User: The target is a PRC-barrel domain-containing protein from Sulfolobaceae.

Target sequence: MKNNFNEIGTLTKNVLKDKILIKLTSDLDFTKYNIIGKAIYNGKEQKIGKILDVLGNVKEPYALAVLDKNSKILFNEKIFVSYSERRSRK

Starting nanobody: QVQLVESGGGVVQPGRSLRLSCAASGFTFSDDLLGWYRQAPGKQRELVASIDDDGSYTNYADSVKGRFTISRDNSKNTMYLQMNSLKPEDTAVYYCATSLNTADSWNQYWGQGTQVTVSS

All structures and binding outcomes here are computed predictions, not measurements.

In the binder's CDR1, L33 rests against the target's K72, I73 and L74. What does L33R do?

Advisor: Predicted affinity rises sharply, and this becomes the working design. R33 still touches target L74 and reaches E77 to form a salt bridge. Arginine probably suits the spot because its long stem can lie against leucine while its tip pairs with the acid.

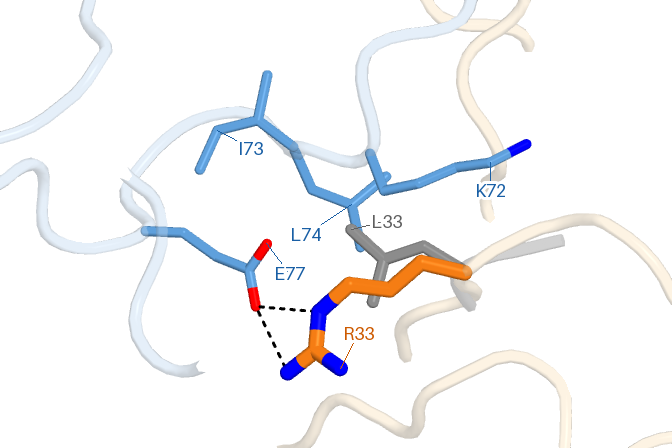
L33R is shown with the old side chain in gray, the new one in orange, and target K72, I73, L74 and E77 in blue. In every panel, a dashed line is a polar contact in that particular model; the description keeps to bonds found in a majority of the models.

User: The next round pairs D32S with Y57W. D32 in CDR1 forms a salt bridge with target K72, while Y57 in CDR2 lies against target G43 and K44, hydrogen bonding to the G43 backbone.

Advisor: This is expected to be a stronger binder, so both changes join the working design. S32 has no lasting contact, but binder D53 now pairs with target K72, and binder S56 bonds to K44. W57 covers target N42, G43 and K44. Its broader ring may fit that loop better, though this round cannot separate the two changes.

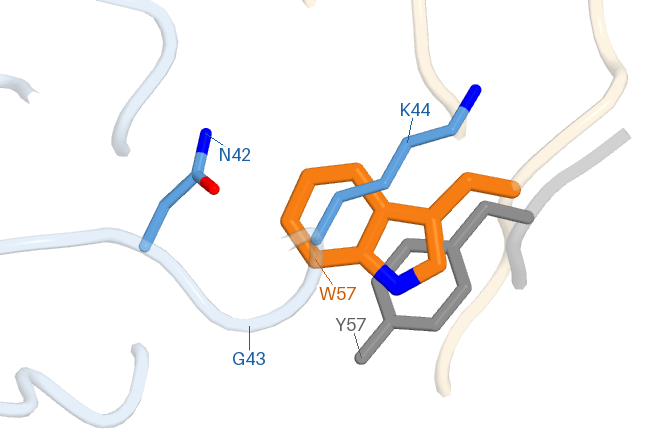
Y57W is shown beside target N42, G43 and K44.

User: What about S105P in CDR3, where the serine touches target K17?

Advisor: It is predicted to be very damaging and is dropped. P105 meets target L67, while neighboring binder W106 loses its backbone hydrogen bond to K17 and its contacts with L67 and I73. Proline's rigidity likely bends the loop and unseats the tryptophan.

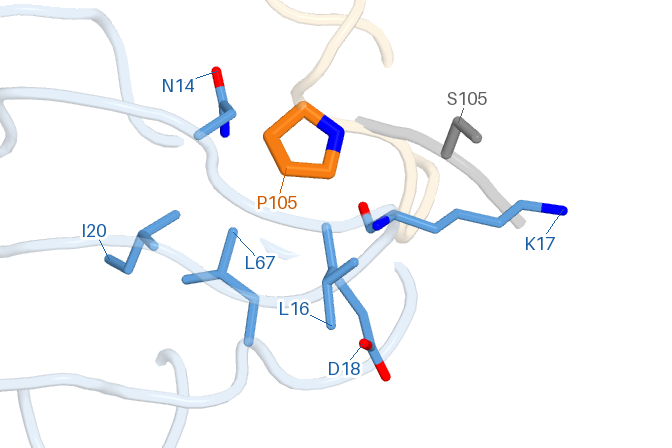
S105P is shown with the old binder overlaid on the new pose, near target N14, L16, K17, D18, I20 and L67.

User: How do R33L and L34M fare in CDR1? R33 touches target K72 and L74 and pairs with E77, while L34 only grazes L74.

Advisor: Predicted affinity falls, and neither is kept. L33 sits against target K72, I73 and L74 without the salt bridge, and M34 remains marginal. Given the result of L33R alone, the missing charge is the likely cause.

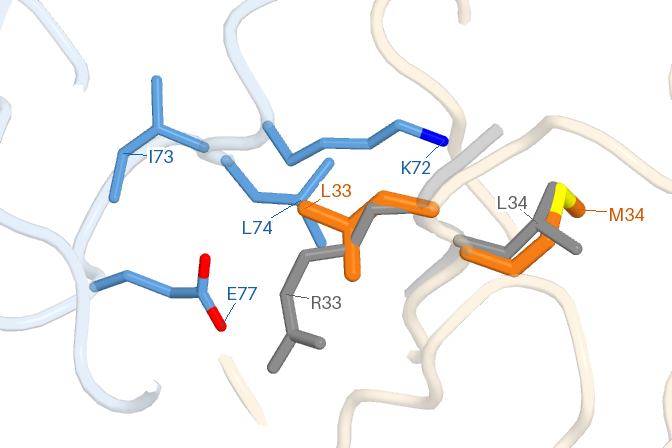
R33L and L34M appear with target K72, I73, L74 and E77.

User: S99 in CDR3 hydrogen bonds to the backbone of target I73. What happens with S99A?

Advisor: The change is predicted to be tolerated, with no clear gain, so the working design keeps serine. A99 just brushes target I73 and L74, suggesting that the lost hydrogen bond contributes little.

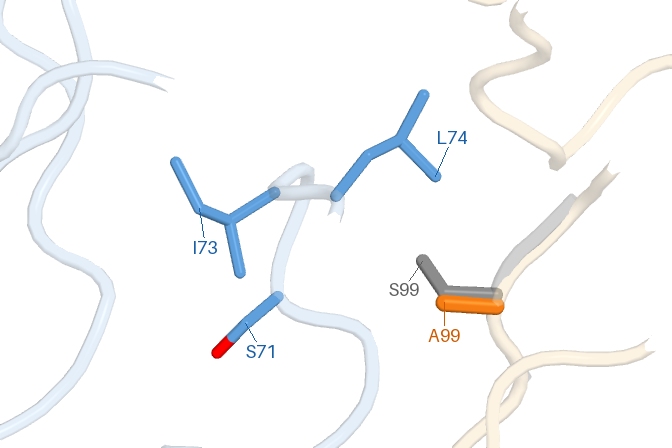
S99A is shown near target S71, I73 and L74.

User: And Q108W? This CDR3 glutamine lies against target L74 and F75 and bonds to the F75 backbone.

Advisor: A much weaker binder is expected, so Q108 stays. W108 touches target L11, N14 and L74 and bonds to N14, but gives up F75. Binder W106 also loses L11, I73 and F75, so the two bulky rings may compete for one patch.

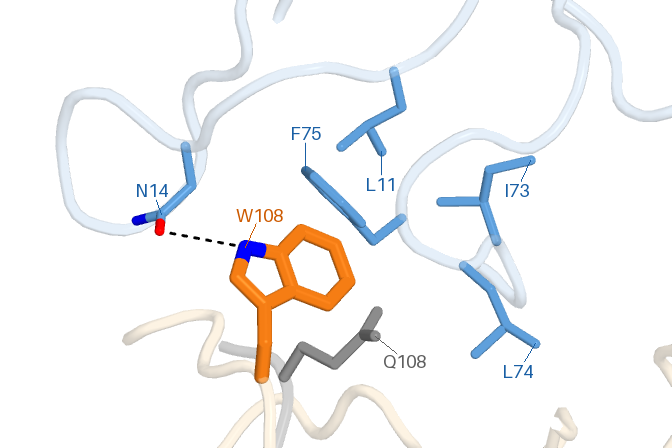
Q108W appears among target L11, N14, I73, L74 and F75.

User: In CDR2, D52 and D53 form salt bridges with target K44 and K72, respectively. What do D52E and D53A do together?

Advisor: They lower predicted affinity and are left out. E52 touches target K44 without a salt bridge, and A53 makes no stable contact. Either lost charge pair could be responsible; glutamate may simply be too long to pair well here.

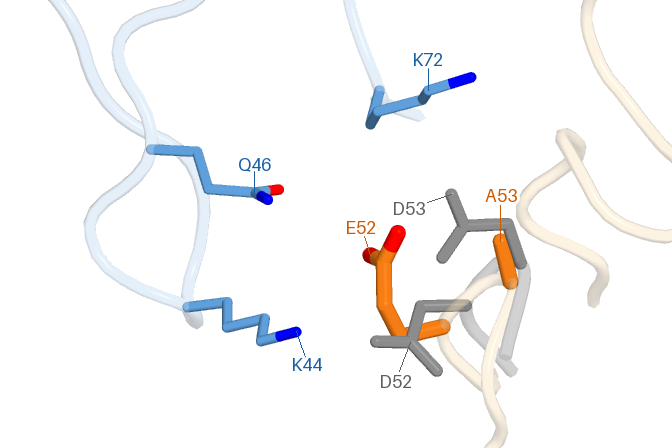
D52E and D53A are shown with target K44, Q46 and K72.

User: Consider S56Y in CDR2 with N101S in CDR3. S56 bonds to target K44, while N101 touches target K69 and bonds to the N70 backbone.

Advisor: Predicted affinity holds about level, and the working design is unchanged. S101 reproduces the asparagine's contacts, while Y56 has no consistent partner. The serine's bond to target K44 seems dispensable.

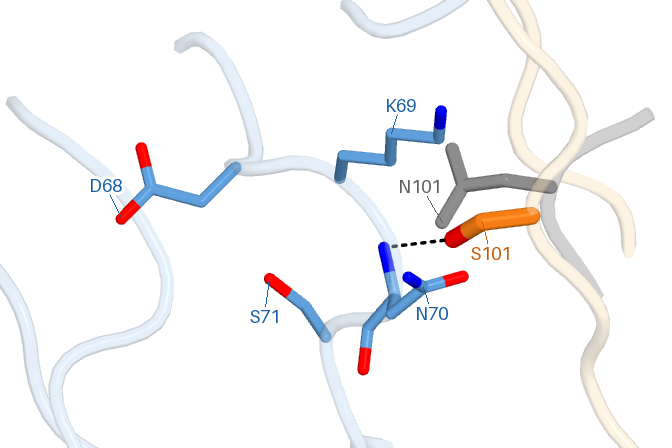
N101S is shown beside target D68, K69, N70 and S71.

User: S50 in CDR2 hydrogen bonds to target E77. How does S50Y compare?

Advisor: It is expected to be a weaker binder, so S50 remains. Y50 leans on target L74 and E77 but lacks the hydrogen bond, and binder S56, W57 and N107 each lose a contact. The larger ring probably shifts how the binder sits.

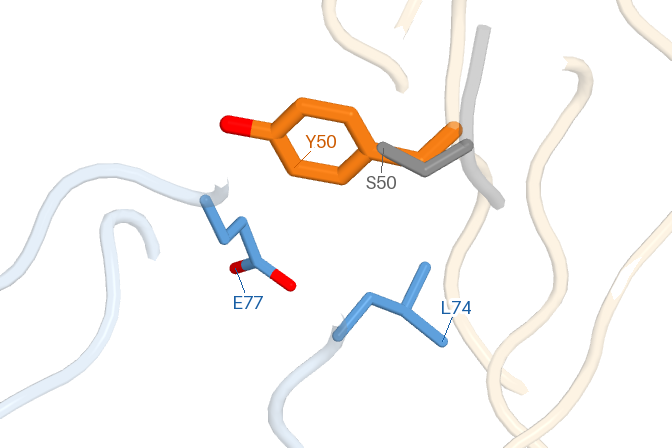
S50Y appears with target L74 and E77.

User: What about D31E with W57S? D31 in CDR1 skims target K72, and W57 covers target N42, G43 and K44.

Advisor: The pair is predicted to be damaging and is set aside. E31 bonds through its backbone to target K72, while S57 reaches only K44. Losing the ring's broad surface is a plausible cause, although D31E may contribute.

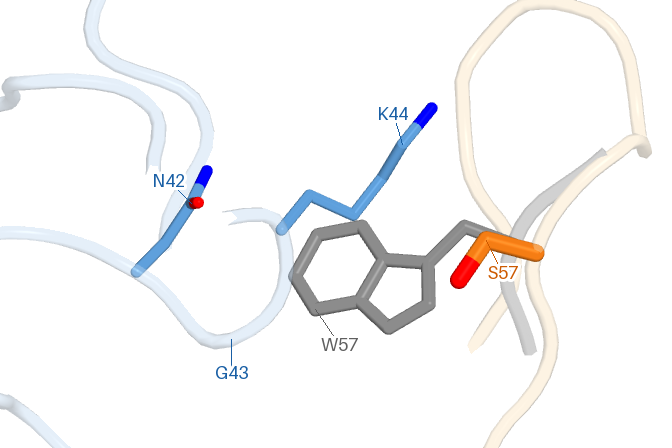
W57S is shown against target N42, G43 and K44.

User: This round combines L34I and D52R. L34 lightly contacts target L74, and D52 pairs with target K44.

Advisor: Predicted affinity falls steeply, and neither change carries forward. The binder cannot be placed reliably, so there are no trustworthy contacts to explain it. Repulsion between R52 and target K44 is a reasonable guess.

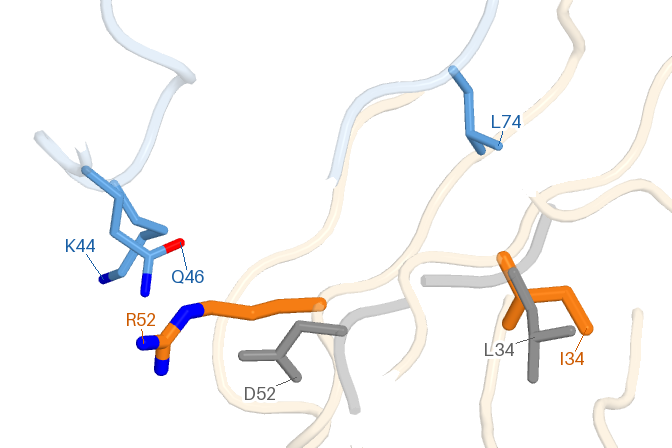
D52R and L34I appear with target K44, Q46 and L74.

User: How about N101P with Q108N? N101 touches target K69 and Q108 touches target L74 and F75, and they bond to the N70 and F75 backbones, respectively.

Advisor: This variant is expected to bind far more weakly and is not adopted. Both bonds disappear: P101 has no settled contact, and N108 only brushes target N14 and F75. Proline cannot donate a hydrogen bond and asparagine may be too short, but their shares of the loss are unclear.

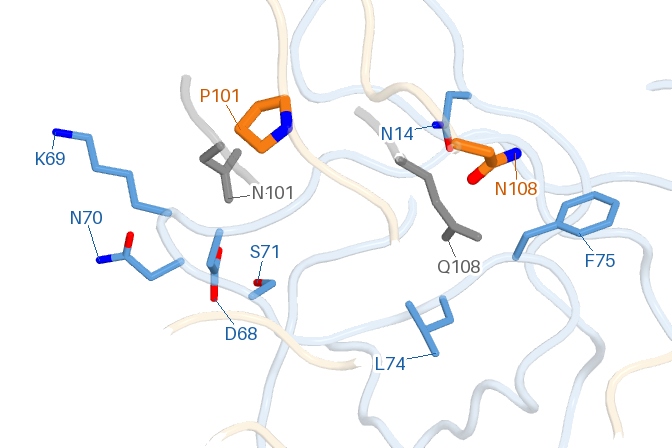
Q108N and N101P are shown with target N14, D68, K69, N70, S71, L74 and F75.

User: What does W57Q do alone, replacing the ring that lies over target N42, G43 and K44?

Advisor: Predicted affinity falls, so the working design retains W57. Q57 finds no steady hold on the loop, and binder N107 and W110 lose their contacts with target N14 and F75. This supports the idea that the loop favors a broad aromatic face.

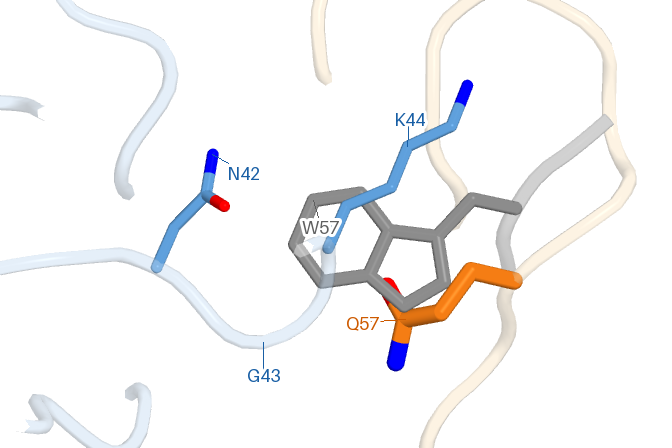
W57Q appears beside target N42, G43 and K44.

User: Take S56E with W106V. S56 bonds to target K44. W106 in CDR3 nestles among target L11, N14, I20, L67, I73 and F75, with a backbone bond to K17.

Advisor: Together they are predicted to be severely damaging, and both are discarded. V106 keeps the backbone bond but otherwise touches only target D18 and L67, and E56 finds no stable partner. Since position 56 accepts tyrosine in another pair, the likelier cause is that valine cannot fill this largely hydrophobic patch.

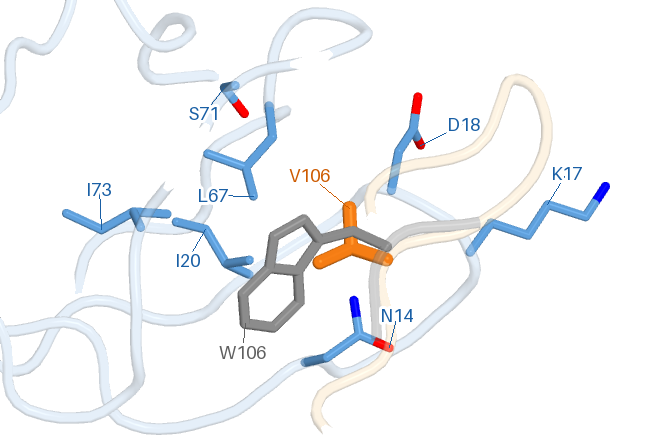
W106V is shown among target N14, K17, D18, I20, L67, S71 and I73.

User: And N107D with Q108S in CDR3? N107 bonds to target N14, while Q108 touches target L74 and holds the F75 backbone.

Advisor: The result is expected to be a weaker binder, leaving the working design as it is. D107 lets go of target N14, S108 scarcely reaches F75, and binder W106 loses F75 too. Serine is probably too short to replace glutamine, though neither change is isolated.

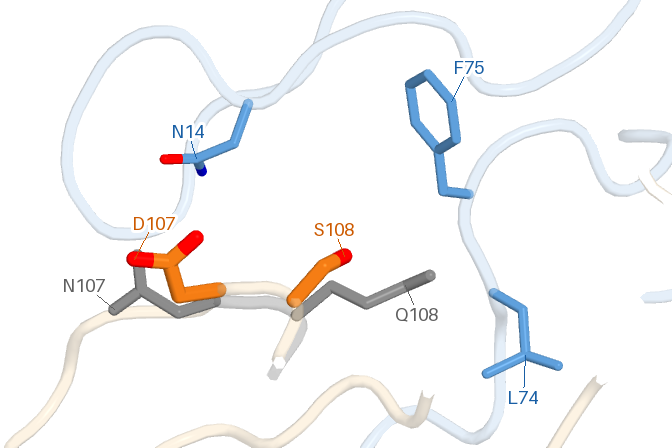
Q108S and N107D appear with target N14, L74 and F75.

User: What happens with D52W, at the aspartate that pairs with target K44?

Advisor: Predicted affinity drops a long way, so D52 stays. W52 touches target N42, K44 and Q46 without a salt bridge, while binder W57 loses N42 and binder R33 no longer lies against E77. The added bulk seems to disturb its neighbors without making up for the charge.

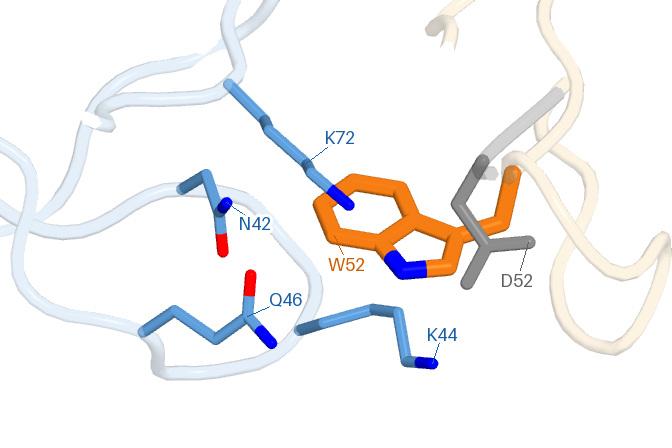
D52W is shown near target N42, K44, Q46 and K72.

User: Which design ranks highest overall, and what does this target want from a binder?

Advisor: The best carries D32S, L33R and Y57W. It is expected to be a much stronger binder than the start, with moderate confidence in its modeled interface.

Its sequence: QVQLVESGGGVVQPGRSLRLSCAASGFTFSDSRLGWYRQAPGKQRELVASIDDDGSWTNYADSVKGRFTISRDNSKNTMYLQMNSLKPEDTAVYYCATSLNTADSWNQYWGQGTQVTVSS

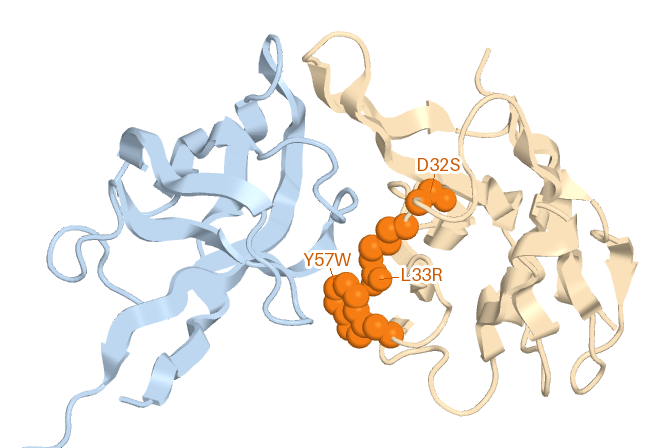
The whole complex shows the target in pale blue and the binder in pale orange, with side chains that differ from the start as orange spheres.

The predictions favor complementary charges on the binder: arginine at 33 for target E77, and aspartates at 52 and perhaps 53 for target K44 and K72. They also favor large aromatics, with W57 over the target's N42 to K44 loop and W106 in the hydrophobic patch around L67, I73 and F75. Glutamine at binder position 108 appears to have the reach for the target's F75 backbone, and a small hydrogen bond donor suits position 50.

Binder positions 56, 99 and 101 look more forgiving, accepting tyrosine, alanine and serine, respectively. The predictions argue against proline at 105, bulky rings at 50, 52 or 108, and a smaller polar residue at 57. From paired changes, they also disfavor positive charge at 52 and shorter side chains at 106 or 108.